Target, D-inositol 3-phosphate glycosyltransferase from a Chloroflexota bacterium (possibly a single domain): MPADEIDRWYAEATLLVFPTLFEGFGLPVLEAMSAGCPVLCTDLPVLHEVGGDAATYVDSRDPQALADAIVALLDDPQERARLSAAGIVRAAEFSWERTARQTLATLRATARPRRA

Starting nanobody (VHH): QVQLQESGGGTVQPGGSLKLSCSAAPEGAFGRLSMGWFRQAPGQEREFVAGIQSGSGSAYYADSVKGRFTISRDNAMNAVYLQMNSVKAEDTAVYYCAAEGLPRRGKIKNLETYWGQGTQVTVSS

Co-folded model of the target and the binder:
């Protein structure tokens, strides 16, 4: 799916429900947040790193907790609006932090770091 | 809707190597899925082993296998592989292929998860 279709796809969504069991990078969380889509995702450290206070977290191995969290967010448009706005801000912050880390890693790979 | 089939399990000596394979059907779904491997030893919960992200192709590993296992993806063959090197007794488990993907349609983007039936890996002297 082209990148501009992904942005519109998330921007039109009511909620991303991402109870992943994979312990990798949370690209769908970042994509949804960037587009202002509220996020409910697994309570994992890597996803907290991406989402911060701008996502809702749930134990995805507890089906009742997951169902309750989905219903609560669907029934709370004010909280969804807060998550949407916070997500856009957090996604921008995360992208700056990642760019800084990648720049530092590049400098260290040349064995002469210039910034810290 | 997505079907996963593992192969390549068997018995291997400590320090040896084994390669697991997982194919996904239908073919059209493969490139949009994040795929990976989990394992479950007797009396243990199923634990994450390795995964490869859709799109970016970034690979991730559990700490217990980092440096010994390598995950790879072959889009032409619609397959993901787990190369297990320097195996240890604690690697004995049923290994499950797993896939995750988001639906194309709907206002709620609810993650879909698919599992294979599992393949036994036994590490013994």
């Amino acid at each position: 799916m082209p990148a501009d279709e992904i942005d519109r796809w998330y921007a039109e969504a009511t909620l991303l429900v991402f109870p992943t069991l994979f312990e990798g990078f949370g690209l769908p969380v970042l994509e949804a947040m960037s587009a202002g889509c509220p996020v409910l995702c697994t309570d994992l450290p890597v996803l907290h790193e991406v989402g911060g206070d701008a996502a809702t977290y749930v134990d995805s191995r507890d089906p009742q907790a997951l169902a309750d969290a989905i219903v609560a967010l669907l029934d709370d448009p004010q909280e969804r609006a807060r998550l949407s706005a916070a997500g856009i801000v957090r996604a921008a912050e995360f992208s700056w932090e990642r760019t800084a880390r990648q720049t530092l890693a590049t400098l260290r790979a040349t064995a002469r770091p210039r910034r810290a | 809707q997505v079907q996963l089939q593992e192969s390549g399990g068997g018995t291997v000596q400590p320090g040896g190597s084994l390669k697991l394979s997982c194919s996904a059907a239908p073919e059209g779904a493969f490139g949009r899925l994040s795929m990976g491997w989990f394992r479950q030893a007797p009396g243990q919960e199923r634990e994450f082993v390795a995964g490869i992200q859709s799109g970016s192709g970034s690979a991730y590993y559990a700490d217990s296998v980092k440096g010994r296992f390598t995950i790879s993806r072959d889009n032409a063959m619609n397959a993901v592989y787990l190369q297990m090197n320097s195996v240890k007794a604690e690697d004995t488990a049923v290994y499950y292929c797993a896939a995750e993907g988001l639906p194309r349609r709907g206002k709620i983007k609810n993650l879909e998860t698919y599992w294979g039936q599992g393949t036994q890996v036994t590490v013994s002297s």

The site centered on a target strand, L16 to F18, and the following loop, P19 to F25, with helix residue W9 nearby. The binder's CDR3 ran along the strand, sharing backbone hydrogen bonds with it, while binder residues S34, F38, F48, A98 and E100 gathered around target F22. Numbering is sequential along each chain, not by an antibody scheme. All structures and outcomes were computed rather than measured, and real binding may differ. Each round began from the baseline, the best design up to that point.

Round 1 tested S34D in CDR1, where the serine rested against target F22. The predicted effect was positive, and the variant became the baseline. The aspartate only grazed F22 and found no new partner, so the contacts did not explain the gain.

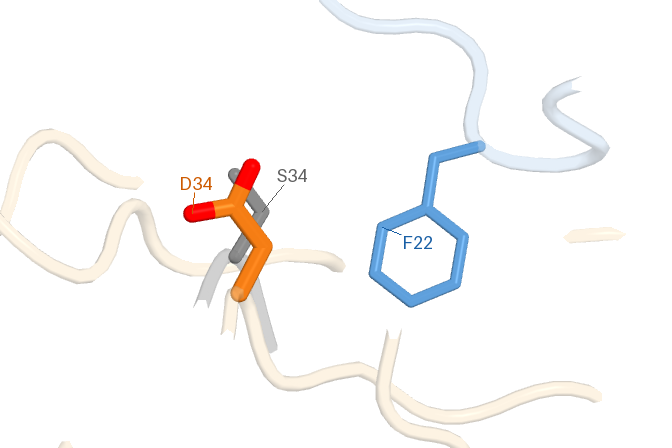
S34D beside target F22, with the old side chain gray, the new one orange and target residues blue, as in all close-ups. Here and below, any dashes link polar atoms that lie close in one sampled model; a bond that most other predictions lack is treated as absent in the text.

Round 2 made K109S in CDR3. The lysine lay against target W9, A13 and L16, and its backbone bonded to L15 and V17. The variant was predicted to bind much worse. Serine kept the backbone bonds but no longer reached A13, and binder L102 lost target W9 and L16. New contacts, including a salt bridge from binder R105 to target E12, did not compensate. Serine probably offered too little nonpolar surface for this hydrophobic patch.

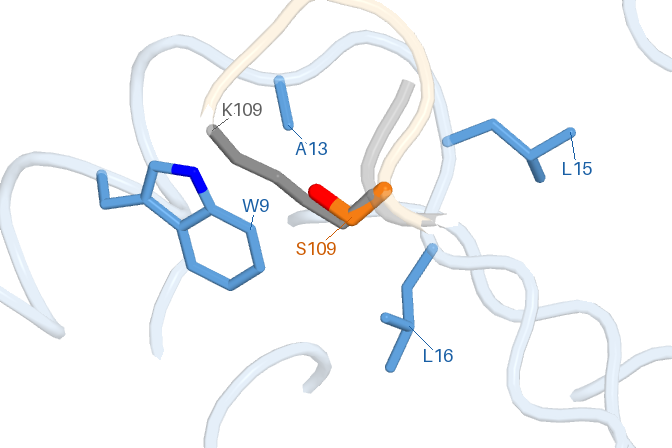
K109S with target W9, A13, L15 and L16.

Round 3 combined Y60E+I108Y. In CDR2, Y60 covered target F22, E23 and G24, while I108 in CDR3 touched target L74. The pair underperformed severely in silico, and the model could not place the binder reliably. A glutamate near target E23 may have been repelled, or the larger tyrosine may have fitted poorly by L74; the effects could not be separated.

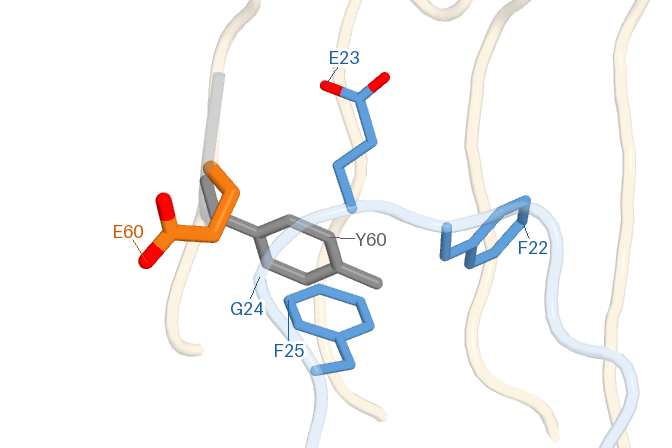
Y60E with target F22, E23, G24 and F25.

In round 4, D34S+L102K+L111V restored the CDR1 serine and altered CDR3. D34 had skimmed target F22, L102 had touched target W9, L16 and P28, and L111 had met target F18, P19 and T20. The result was far less likely to bind, by the model, and its pose shifted. S34 regained F22, but K102 traded L16 and P28 for a salt bridge to target E31. V111 kept only F18 and its backbone bond to V17. Lost hydrophobic contact plausibly added to the cost of undoing round 1.

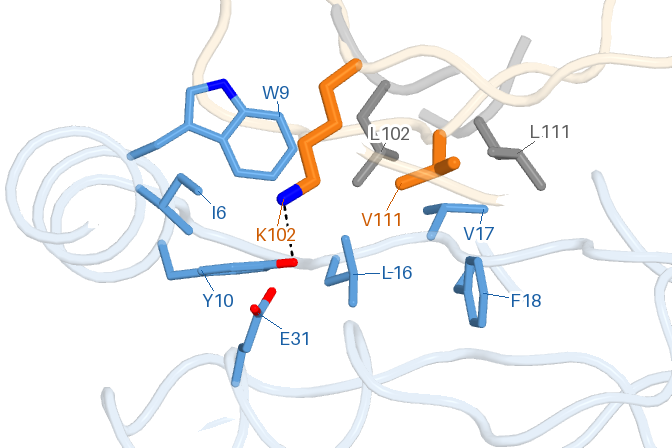
L111V and L102K with target W9, L16, V17, F18 and E31.

Round 5 introduced G36L at a CDR1 glycine that lay just within reach of target F22. The mutation was predicted to be very harmful, and no dependable binding arrangement emerged. The missing side chain of glycine may have left room for the F22 ring, which leucine would crowd.

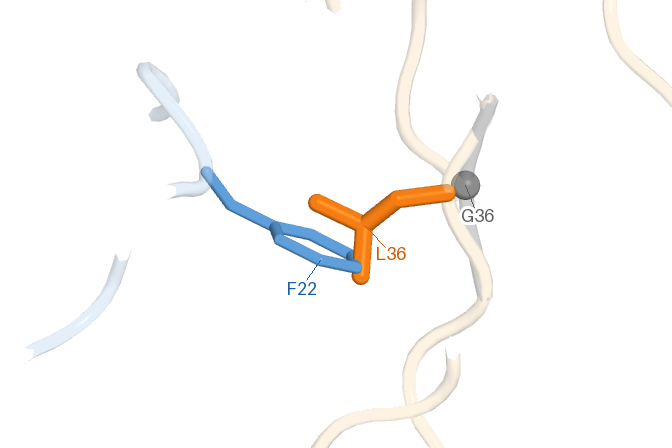
G36L superposed on the baseline pose, with target F22.

Round 6 paired Y60F, at the tyrosine over target F22, E23 and G24, with A99E, at a CDR3 alanine marginally touching F22. Together they were predicted to be harmless but no improvement, and the baseline was retained. F60 preserved the tyrosine's contacts, suggesting that the hydroxyl was dispensable, and E99 made no stable contact with the target. Binder L33 gained target P28, while binder E100 lost a hydrogen bond to the target L21 backbone.

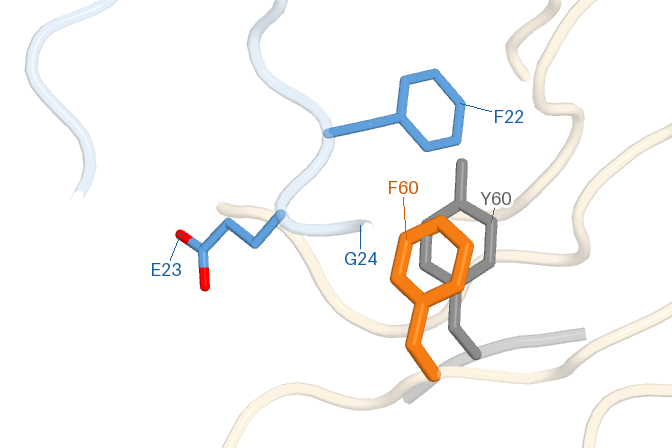
Y60F with target F22, E23 and G24.

Round 7 returned to the glycine bordering target F22 with G36R. The predicted effect was strongly negative, and the placement of the binder was uncertain. Because charged arginine fared like nonpolar leucine, lack of space seemed a likelier cause than polarity.

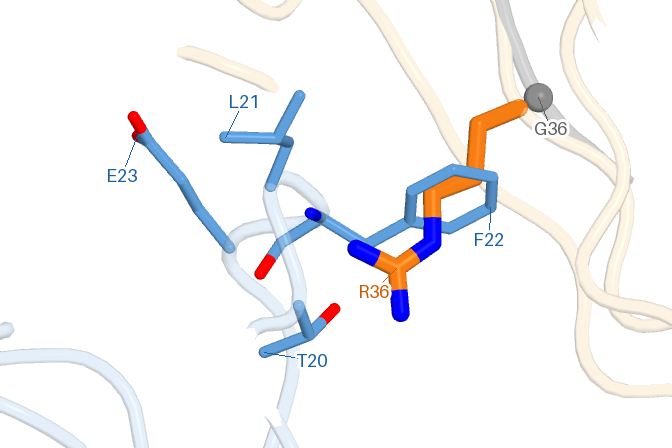
G36R superposed on the baseline pose, with target T20, L21, F22 and E23.

Round 8 tested A59T+E100R+N110Y. A59 in CDR2 had no stable target contact, and N110 in CDR3 touched target V17. E100 lay against target T20 and F22 and hydrogen-bonded to T20 and the L21 backbone. This variant was predicted to bind far worse. R100 gave up those bonds, met target F18 and P28, and formed a salt bridge with E23. Y110 added target P19, and T59 remained uninvolved. The pose moved, separating binder F38 from target L21 and binder F48 from target F22 and E23. The charge reversal may have driven this movement, although it was not tested alone.

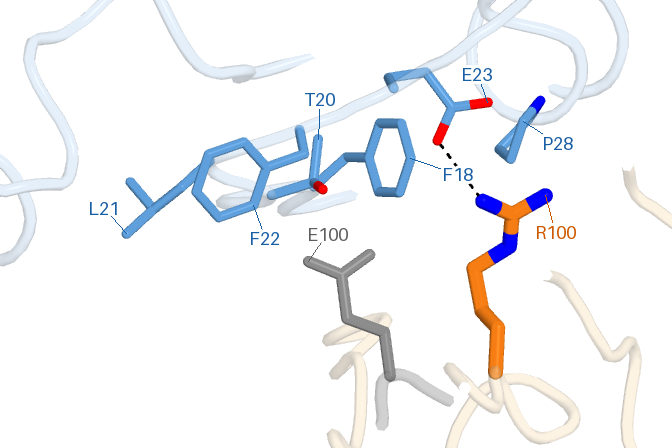
E100R with target F18, T20, L21, F22, E23 and P28.

Round 9 made N110V+L111I along the target strand. N110 touched target V17, while L111 bonded to the V17 backbone and lay against F18, P19 and T20. The pair outperformed the baseline in silico and replaced it. V110 stayed on V17, and I111 kept the backbone bond and F18 while exchanging P19 and T20 for L16 and P28. Binder K107 gained a backbone bond to target L15, and binder E100 gained target F18 but lost its bond to L21. Both new residues are β-branched and hydrophobic, which may suit pairing with a nonpolar strand. Branching alone seemed insufficient, given the valine at 111 in round 4.

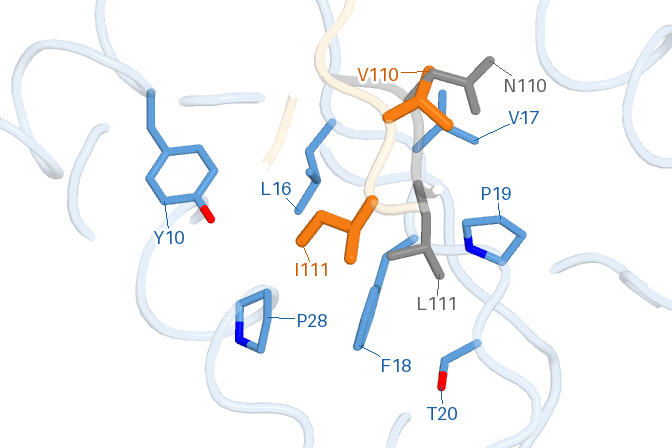
L111I and N110V with target L16, V17, F18, P19, T20 and P28.

In round 10, I108T+K109Q+I111S altered the same stretch. I108 had touched target L74, K109 target W9, A13 and L16, and I111 target L16, F18 and P28. The combination was predicted to be harmful. The backbone bonds at 109 and 111 survived, but T108 met L15 instead of L74, Q109 kept only L16, and S111 kept only F18. Backbone pairing apparently needed support from nonpolar side-chain contact.

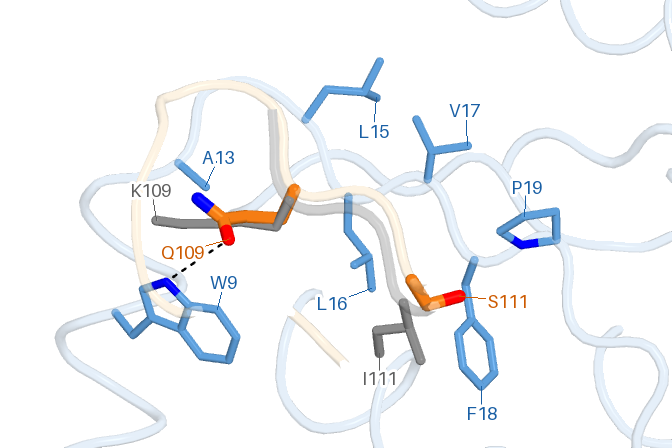
K109Q and I111S with target W9, A13, L15, L16, V17 and F18.

Round 11 combined E100Y+I108T+T113N in CDR3. E100 hydrogen-bonded to target T20 and lay against F18 and F22, I108 met target L74, and T113 brushed target F22. By the model, the variant was much less likely to bind, and it had no well-defined position on the target. Replacing E100 with a bulky ring may have disturbed the fit around T20, but the other mutations could also have contributed.

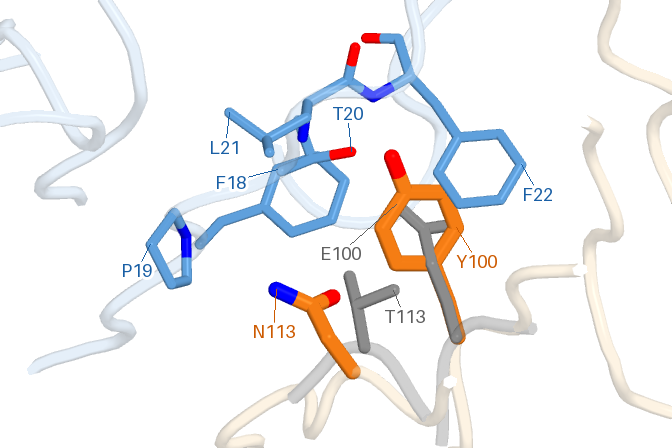
E100Y and T113N superposed on the baseline pose, with target F18, T20, L21 and F22.

Round 12 introduced D34E+K107R+K109P. In this baseline, D34 rested on target F22, and K107 shared backbone bonds with target T14 and L15. K109 touched target W9, A13 and L16 and bonded to the L15 and V17 backbone. The set was predicted to be helpful and was carried forward. E34 and R107 kept their predecessors' contacts. P109 exchanged W9 for Y10 and retained A13, L16 and the V17 bond, but lost the L15 bond, consistent with proline's lack of an amide hydrogen. Elsewhere, binder P103 reached target Y10, binder R105 formed a salt bridge with target E12, and binder R32 bonded to the target M1 backbone. Proline may have stiffened CDR3 while preserving nonpolar contact, though its share of the gain was not isolated.

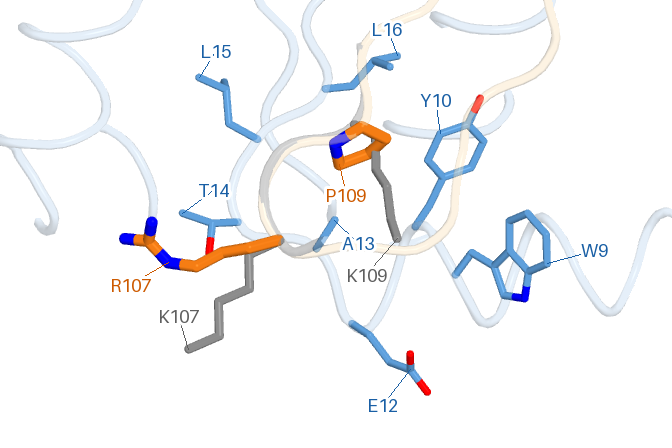
K109P and K107R with target W9, Y10, A13, T14, L15 and L16.

Round 13 tested Y60D+P109L, replacing the ring over target E23 and G24 and the proline against target Y10, A13 and L16. It underperformed by a wide margin in silico. D60 kept only G24. L109 added W9 and restored the L15 backbone bond, yet binder R107 lost its own bond to L15, and binder P103 left target Y10. An acid near target E23 was a suspect, as in round 3, but so was the loss of proline's rigidity.

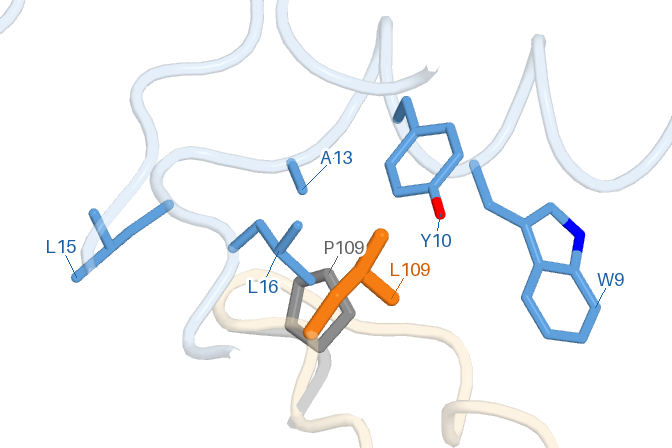
P109L with target W9, Y10, A13, L15 and L16.

Round 14 made G36P at the glycine on the fringe of target F22. Predicted binding was much worse. Proline made firmer contact with F22, but the pose shifted, and binder E34, F38 and R32 lost target F22, L21 and M1, respectively. As with leucine and arginine, the added atoms probably took up space that F22 needed, and proline may also have strained the backbone.

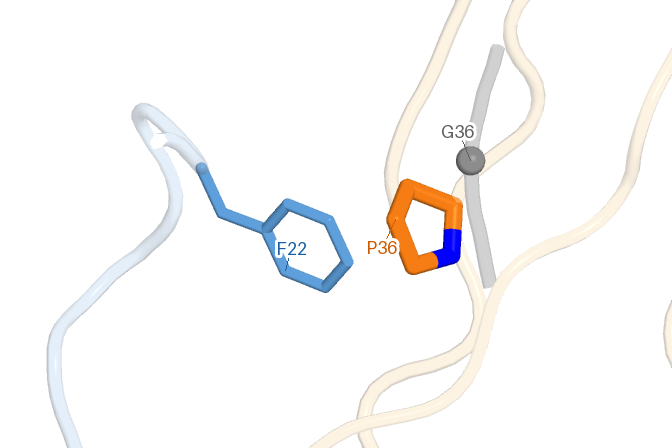
G36P with target F22.

Round 15 paired Y60R+I108M, where the tyrosine had covered target E23 and G24 and the isoleucine had touched target L74. The predicted effect was negative. R60 left E23, lay against G24 and F25, and hydrogen-bonded to the G24 backbone. M108 spread over target L15, V17, I70 and L74, while binder R32 exchanged its bond to target M1 for a salt bridge with E31. The broader contacts did not explain the decline, although losing the aromatic ring may have mattered.

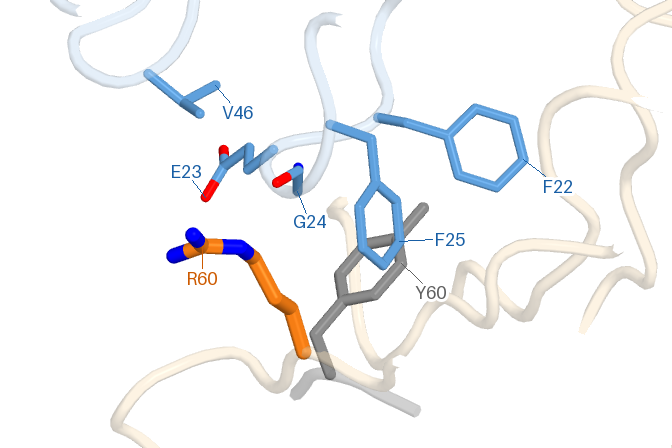
Y60R with target F22, E23, G24 and F25.

The best design was the round 12 variant, which differed from the start by S34E+K107R+K109P+N110V+L111I. It was predicted to bind far better than the starting nanobody, and its interface was modelled with confidence.

Final sequence: QVQLQESGGGTVQPGGSLKLSCSAAPEGAFGRLEMGWFRQAPGQEREFVAGIQSGSGSAYYADSVKGRFTISRDNAMNAVYLQMNSVKAEDTAVYYCAAEGLPRRGRIPVIETYWGQGTQVTVSS

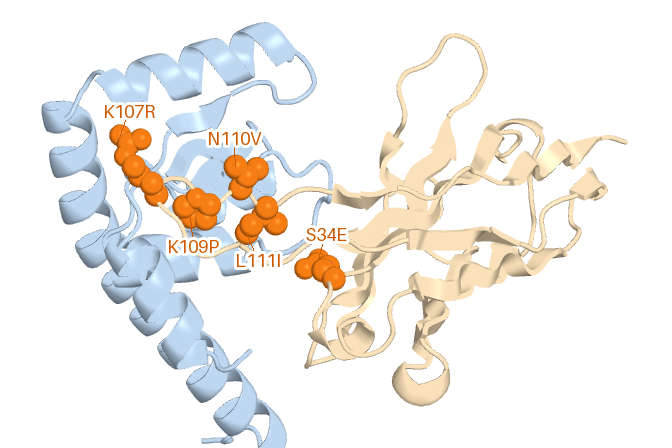
The final complex, with the target pale blue, the binder pale orange and side chains that differ from the start as orange spheres.

Overall, the predictions favored a binder that paired its CDR3 backbone with target T14, L15 and V17 and covered the adjoining hydrophobic surface. The preferred residues were isoleucine at 108 against target L74, proline at 109 against Y10, A13 and L16, valine at 110 against V17, and isoleucine at 111 against L16, F18 and P28. Around target F22, they favored binder F38, F48 and A98, an acidic residue at 34 and, most clearly, glycine at 36. They also favored keeping binder E100 bonded to target T20 and an aromatic ring at 60 over target E23 and G24.

The predictions argued against adding a side chain at binder position 36 or placing serine at 109. Less firmly, because the mutations came in combinations, they disfavored charge at 60, bulky replacements at 100, lysine at 102, and small or neutral polar residues at 108 and 111. A new salt bridge was not enough to rescue variants that lost nonpolar contact along the target strand or around F22.